Target, the NIF system FeS cluster assembly NifU N-terminal domain-containing protein: MFSPRVIDNYLKPRNLKEISDPHGVSVITGPCGDTMYIGLKIDKDRIVEIGFLTDGCGPTVACGSVLSQLALGKTITEAAALNQETLLIALGGLPESHLHCAKLAVDTLHQALKNCENQGGESNAKG

Starting antibody Fv, numbered sequentially along each chain: VH: EVQLEESGGGLVTPGGSLRLSCAASGYSKSDVGWSWVRQTPEKRLEWVAFIGFLGFRTSYPDTVKGRFTISRDDAKNTLYLQMSSLQSEDTAMYYCTRREGIIKDYWGRGTTLTVSS VL: QAVVTQESALTTSPGETVTLTCRSSTGADLEEYEVNWVQEKPDHLFTGLIGAENVRVAGVPVRFSGSLIGGKAALTITGAQTEDEAIYFCALWYSKRWVFGGGTKLTVL

Backbone model:
Amino acid sequence: MFSPRVIDNYLKPRNLKEISDPHGVSVITGPCGDTMYIGLKIDKDRIVEIGFLTDGCGPTVACGSVLSQLALGKTITEAAALNQETLLIALGGLPESHLHCAKLAVDTLHQALKNCENQGGESNAKG
Amino acid sequence: EVQLEESGGGLVTPGGSLRLSCAASGYSKSDVGWSWVRQTPEKRLEWVAFIGFLGFRTSYPDTVKGRFTISRDDAKNTLYLQMSSLQSEDTAMYYCTRREGIIKDYWGRGTTLTVSS
Amino acid sequence: QAVVTQESALTTSPGETVTLTCRSSTGADLEEYEVNWVQEKPDHLFTGLIGAENVRVAGVPVRFSGSLIGGKAALTITGAQTEDEAIYFCALWYSKRWVFGGGTKLTVL
Repeated sequence: MFSPRVIDNYLKPRNLKEISDPHGVSVITGPCGDTMYIGLKIDKDRIVEIGFLTDGCGPTVACGSVLSQLALGKTITEAAALNQETLLIALGGLPESHLHCAKLAVDTLHQALKNCENQGGESNAKG
Repeated sequence: EVQLEESGGGLVTPGGSLRLSCAASGYSKSDVGWSWVRQTPEKRLEWVAFIGFLGFRTSYPDTVKGRFTISRDDAKNTLYLQMSSLQSEDTAMYYCTRREGIIKDYWGRGTTLTVSS
Repeated sequence: QAVVTQESALTTSPGETVTLTCRSSTGADLEEYEVNWVQEKPDHLFTGLIGAENVRVAGVPVRFSGSLIGGKAALTITGAQTEDEAIYFCALWYSKRWVFGGGTKLTVL
């Protein structure tokens, strides 16, 4: 049984979109087969745009929606501190069988943040 | 909203090959992925292929795995299904579908494939 | 590996309430899927009606409602109309895959 927060963010996801000309992008496929994309735009060390896409189930959509809301407006360092526990609390919890959805979302965000830092030393982002 | 138009269907002999196309028009914001779904002469719907947003994942049921290949060309906003080793059981109306965001699944009007001697 | 079963045909009359059902014939838990309802009208016109068990797709008349209770999915038409004569499929979405029921032909006389 999913929390009201999970249901709301599944049915009315926020930031479900691709980002144009992102500063950092990550795409990760988890062990369950779900894939998540996160794109970020950074201005003055802060996330000013974030978007996610996924082919996963409702809980995975809810994870992307809530995590992107938590990350928007944060500095790279503050967003990097977001973790699975923070996300689960904001969601109101997930059943054991869906805890992996939160890990996928966090891993994808963390990798997108690393790719923003790498962009400062080289240009390798696509799309 | 999105409109879908399939093409490329026709008559093929067993063992033959054919490529279906599906052109999308209209604005797409929250791409989840595309599917091919077929309706048999008995009116049963069968899923035959999926390709996810940006082309990162494909999946197929065992009945077509190894014979069918789904692909997408995002510059042309077009979906493809390459079919080979066709058999009479593949005779169907083939629909492309596209999921945008949550629960919004668009369907095309279909294209007919007939596999017959 | 879900296999789902629907009534093959149902007959109703204008103004009546009719319920179409969809259940697993293999014991698969339908709650693990996104359960959707799709309408097929002539000529090959497929339209999504209900997604995520009970959420109407935008533009779908309010007389259509969906539920998933006790492993049984249902589509209810409250006050059926003659234009509701169609074939209705339950369609399970699960992580990049569709599983379809056999469809119910609804006749409205």

All structures and binding effects here are computed predictions, not measurements.

## Round 1

Q: What happens with heavy-chain F50R and F53L plus light-chain V55L and K96E?

A: The design is a poorer predicted binder, so the starting design remains the parent sequence. In CDR-H2, heavy-chain R50 gains a salt bridge to target D55, but the smaller side chain at 53 loses target Y37 and T54. Light-chain L55 trades target L11 for F2 and Y10, while the charge reversal at light-chain 96 removes a salt bridge to target D34. The pose also shifts, and no single mutation can be blamed.

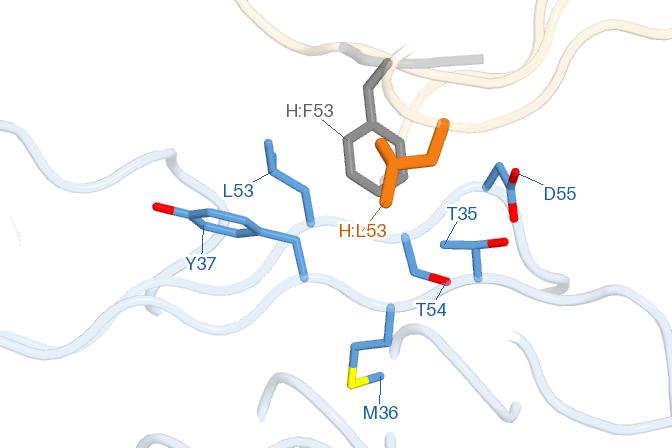
Heavy-chain F53L beside target T35, M36, Y37, L53, T54 and D55, with the old side chain gray, the new one orange and target residues blue. Each close-up shows one of several predicted models, with close polar atoms joined by dashes; a bond that most other predictions lack is treated as absent in the text.

## Round 2

Q: How do heavy-chain S28T, G101V and I102P fare with light-chain K96H?

A: They make a better predicted binder and all enter the parent sequence. In CDR-H3, heavy-chain P102 keeps the packing on target Y10, P13 and V61, while heavy-chain I103 takes over target L11. Heavy-chain T28 makes no steady contact, V101 only grazes target L16, and light-chain H96 gives up the salt bridge to target D34. Proline may stiffen the loop helpfully, but the contacts do not explain the gain.

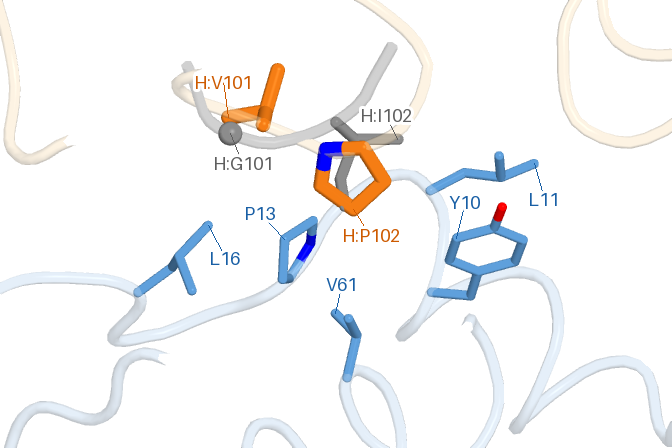
Heavy-chain I102P and G101V near target Y10, L11, P13, L16 and V61.

## Round 3

Q: What does heavy-chain I103E do alone?

A: By the model, binding becomes far less likely, and the mutation is dropped. The isoleucine rests against L11 in a target helix, whereas glutamate leaves the complex without a reliable pose. A charge is probably costly beside this hydrophobic surface.

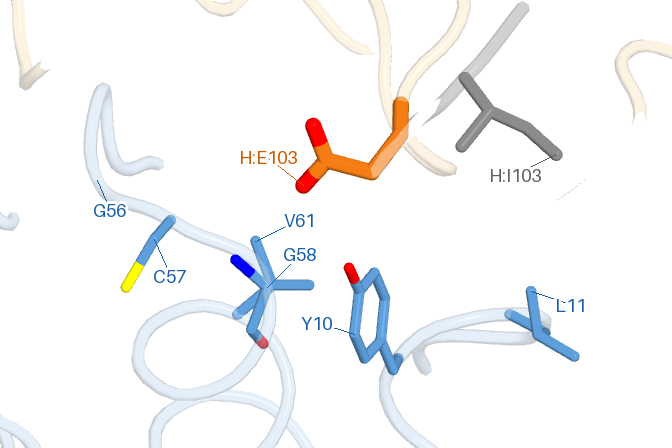
Heavy-chain I103E with target Y10, L11, C57 and V61 nearby.

## Round 4

Q: What follows from heavy-chain V32T, R57N and P102H?

A: This is a poorer predicted binder, and the parent sequence stands. Heavy-chain T32 packs on target T54. Heavy-chain N57 exchanges arginine's hydrogen bond to the target G33 backbone for bonds to target T35 and D55. Heavy-chain H102 moves off target Y10, P13 and V61 onto L11 and K12, and leaving that nonpolar patch may outweigh the new bonds.

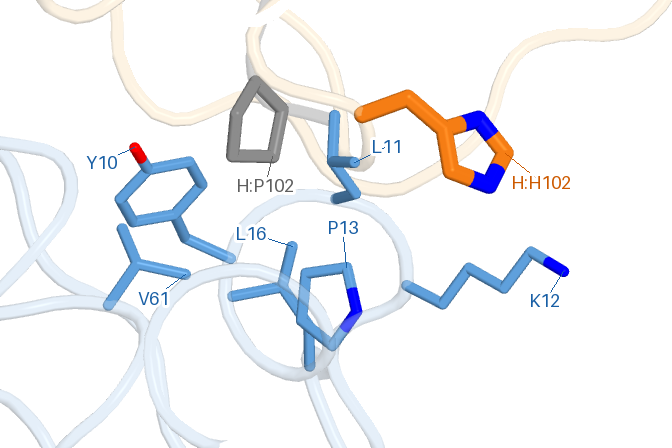
Heavy-chain P102H near target Y10, L11, K12, P13 and V61.

## Round 5

Q: And heavy-chain R57N combined with G52S and F56V?

A: The model finds this design more likely to bind, and all three CDR-H2 mutations join the parent sequence. Heavy-chain S52 and N57 both hydrogen-bond to target D55, as does light-chain H96. Heavy-chain N57 also bonds to target T35, where V56 now packs in place of phenylalanine's contact with target V27. Compact hydrogen-bond donors seem to suit the aspartate, though the credit cannot be divided. The result also hints that R57N was not the problem in round 4.

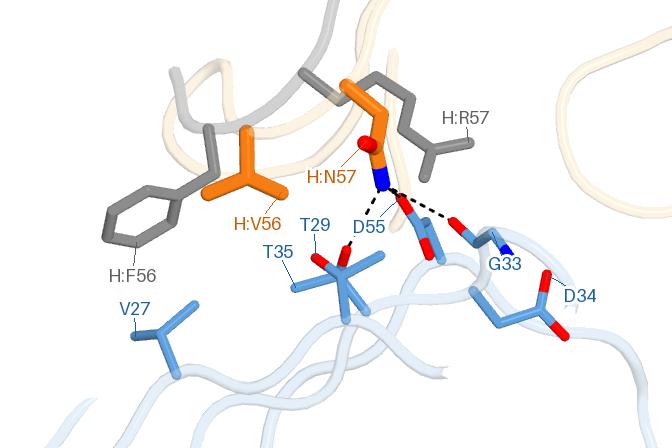
Heavy-chain R57N and F56V near target V27, G33, T35 and D55.

## Round 6

Q: What is the effect of heavy-chain F53T?

A: It gives a much poorer predicted binder and is discarded. The phenylalanine lies across target strand residues T35, Y37, L53 and T54 and reaches D55. With threonine, no dependable pose emerges, presumably because so small a side chain cannot cover that surface.

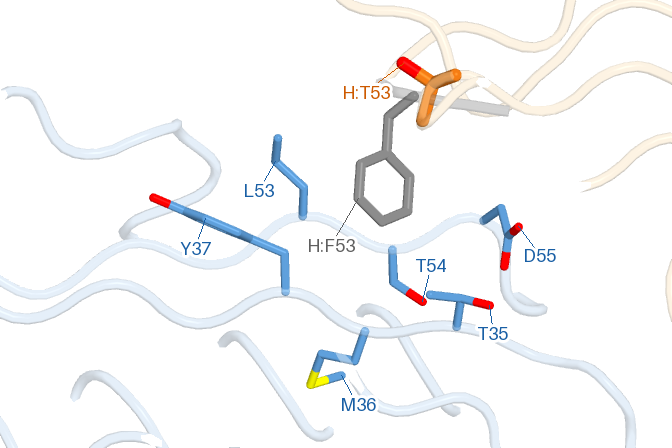
Heavy-chain F53T beside target T35, M36, Y37, L53, T54 and D55.

## Round 7

Q: What comes of heavy-chain V56F and P102F with light-chain S95G and H96K?

A: Binding is less likely by the model, so none is kept. Heavy-chain F56 returns from target T35 to V27, and F102 keeps target Y10 but swaps V61 for C57 and G58. In CDR-L3, light-chain G95 loses serine's hydrogen bond to target D34, and K96 bonds to the target G33 backbone instead of D55. Light-chain E34 also loses its bond to target Y10. The thinner polar network may account for the decline.

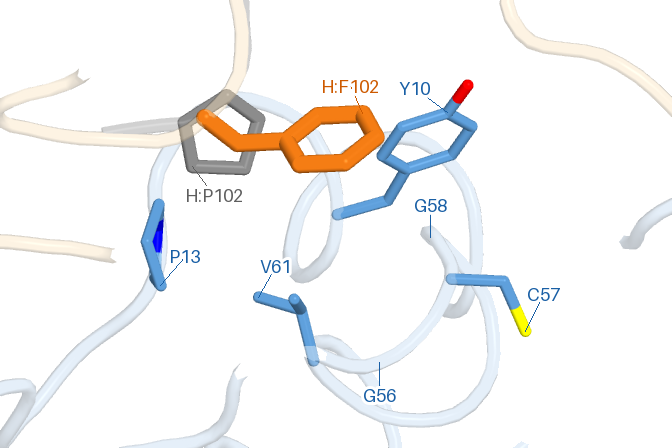
Heavy-chain P102F near target Y10, C57, G58 and V61.

## Round 8

Q: How does the design respond to heavy-chain S30G and L54R with light-chain H96W?

A: It becomes far less likely to bind, by the model, and the parent sequence is retained. Before the mutations, heavy-chain S30 brushes the target, L54 packs on target E18, and light-chain H96 bonds to target D55. Afterwards the pose is too uncertain to read. Tryptophan could crowd the aspartate, but any of the three might be responsible.

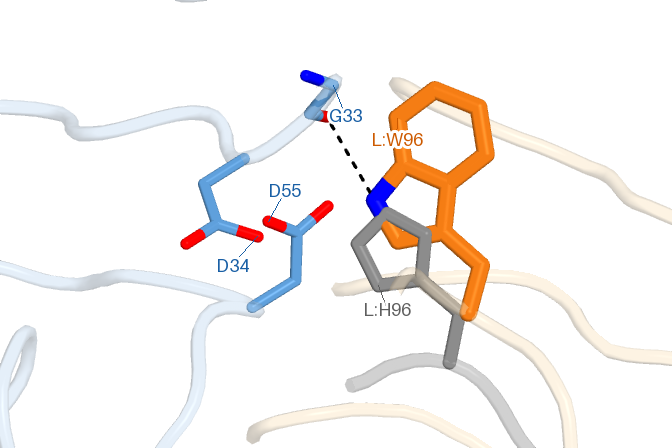
Light-chain H96W near target G33, D34 and D55.

## Round 9

Q: What about heavy-chain V56I and P102V with light-chain E34L?

A: A much poorer predicted binder results, and the set is rejected. Heavy-chain I56 still packs on target T35, and V102 on target Y10 and V61. The clearest change is in CDR-L1, where light-chain L34 cannot hydrogen-bond to target Y10 and lies against target C57 in a shifted pose. That lost bond is a plausible cause, though it is not tested alone.

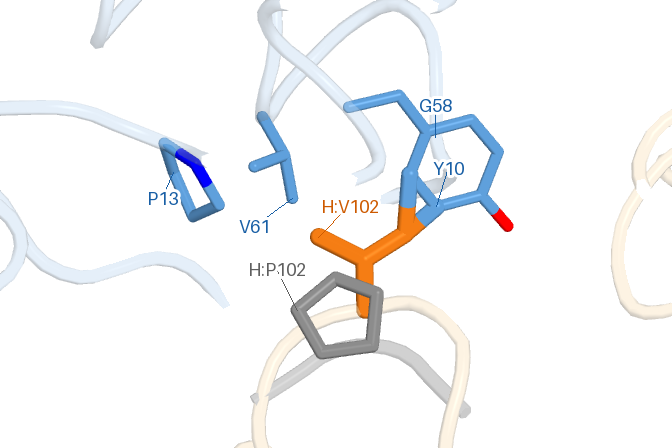
Heavy-chain P102V near target Y10, P13, G58 and V61.

## Round 10

Q: What does heavy-chain F53R change?

A: By the model, the design is much less likely to bind, so phenylalanine stays. Arginine only skims target E18 and L53. The pose shifts, heavy-chain V56 leaves target T35, and light-chain E34 loses its bond to target Y10. A long, charged side chain apparently cannot replace a flat hydrophobic ring here.

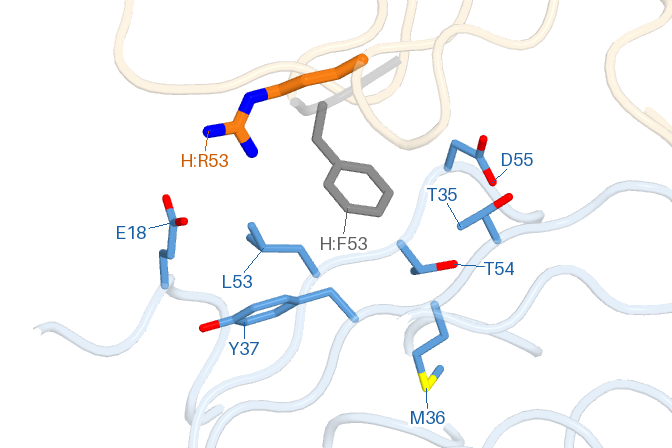
Heavy-chain F53R near target E18, T35, Y37, L53 and D55.

## Round 11

Q: How does heavy-chain L54F fare?

A: It yields a better predicted binder and joins the parent sequence. Leucine packs only on target E18, while phenylalanine also reaches target V27, Y37 and L53. Heavy-chain F53 adds target M36, and light-chain H96 gains a hydrogen bond to the target D55 backbone. The ring probably helps by covering more of the hydrophobic strand surface.

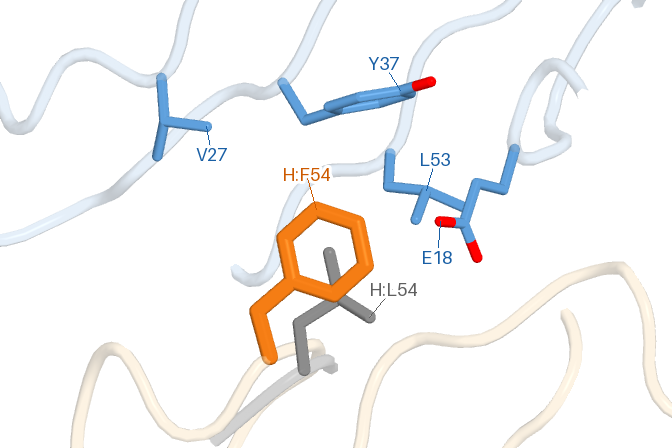
Heavy-chain L54F beside target E18, V27, Y37 and L53.

## Round 12

Q: What happens with heavy-chain S30K, F54W, V56G and V101I?

A: The outcome is a far poorer predicted binder, and none is carried forward. Heavy-chain K30 forms a salt bridge with target E18, and I101 stays on target L16. However, heavy-chain W54 trades target E18 and L53 for T35, which G56 no longer touches. As the pose shifts, heavy-chain F53 loses target M36 and Y37, and P102 loses target Y10. The salt bridge seemingly cannot offset the disturbed packing.

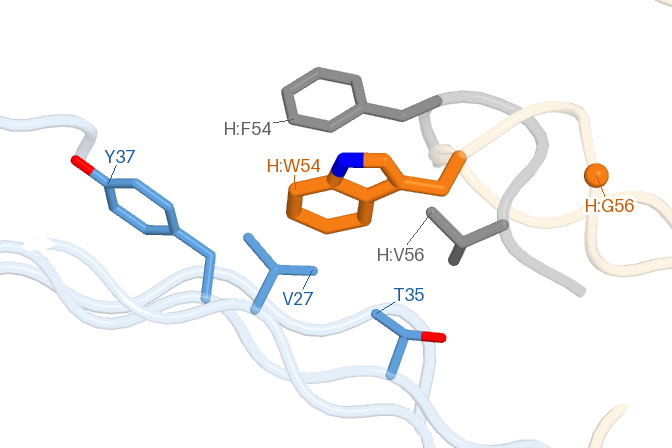
Heavy-chain F54W and V56G near target V27, T35 and Y37, with the old binder laid onto the new pose.

## Round 13

Q: What does heavy-chain G33H do in CDR-H1?

A: The model rates binding far less likely, and glycine is kept. Glycine makes no steady contact, whereas histidine bonds to the target T54 backbone and packs on target D55. Yet heavy-chain F53 loses target M36 and D55, and V101 loses target L16. The added bulk probably keeps these neighbours from seating.

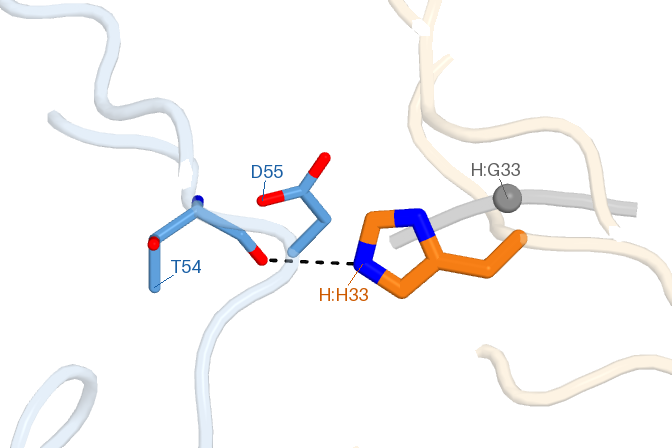
Heavy-chain G33H beside target T54 and D55.

## Round 14

Q: What is the effect of heavy-chain N57H?

A: This is a much poorer predicted binder, so asparagine remains. Its amide hydrogen-bonds to target T35, D55 and the G33 backbone, while histidine makes only glancing contact with them. The ring likely cannot match the amide's bonding geometry.

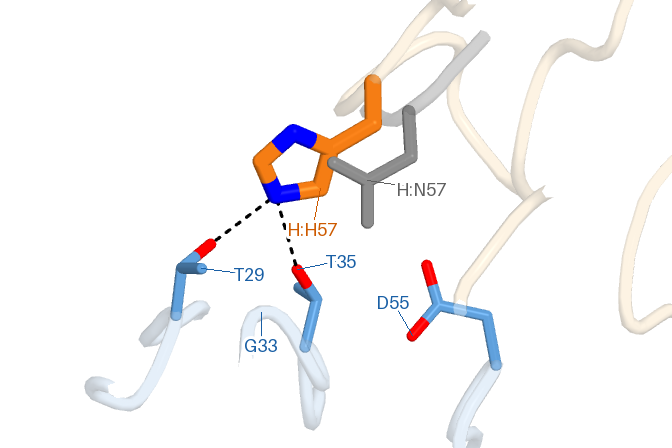
Heavy-chain N57H near target T29, G33, T35 and D55.

## The resulting design

The best design comes from round 11 and is a far better predicted binder than the start, with a confidently modelled interface. It carries heavy-chain S28T, G52S, L54F, F56V, R57N, G101V and I102P, plus light-chain K96H.

Its sequence: VH: EVQLEESGGGLVTPGGSLRLSCAASGYTKSDVGWSWVRQTPEKRLEWVAFISFFGVNTSYPDTVKGRFTISRDDAKNTLYLQMSSLQSEDTAMYYCTRREVPIKDYWGRGTTLTVSS VL: QAVVTQESALTTSPGETVTLTCRSSTGADLEEYEVNWVQEKPDHLFTGLIGAENVRVAGVPVRFSGSLIGGKAALTITGAQTEDEAIYFCALWYSHRWVFGGGTKLTVL

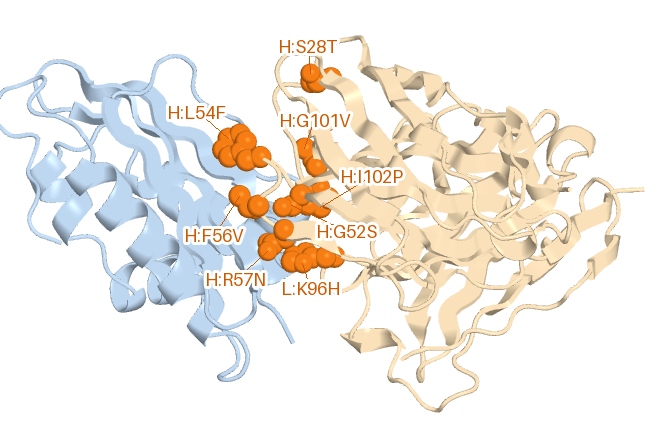
The whole final complex, with the target pale blue, the binder pale orange and side chains that differ from the start as orange spheres.

## What the target wants

The predictions favor phenylalanines at heavy-chain 53 and 54, covering the target strands around V27, T35, Y37 and L53. Around target D55 they favor compact hydrogen-bonding side chains: heavy-chain S52 and N57 and light-chain H96, with heavy-chain V56 packing on nearby target T35. On the patch formed by target Y10, L11, P13 and V61, they favor nonpolar heavy-chain P102 and I103 and light-chain V55, with light-chain E34 bonding to the tyrosine. Of these, only heavy-chain 53, 54, 57 and 103 are tested singly.

The model disfavors threonine or arginine at heavy-chain 53, glutamate at 103, histidine at 57, and histidine in place of the glycine at 33. An extra salt bridge or hydrogen bond appears to be a poor trade when the existing packing is disturbed.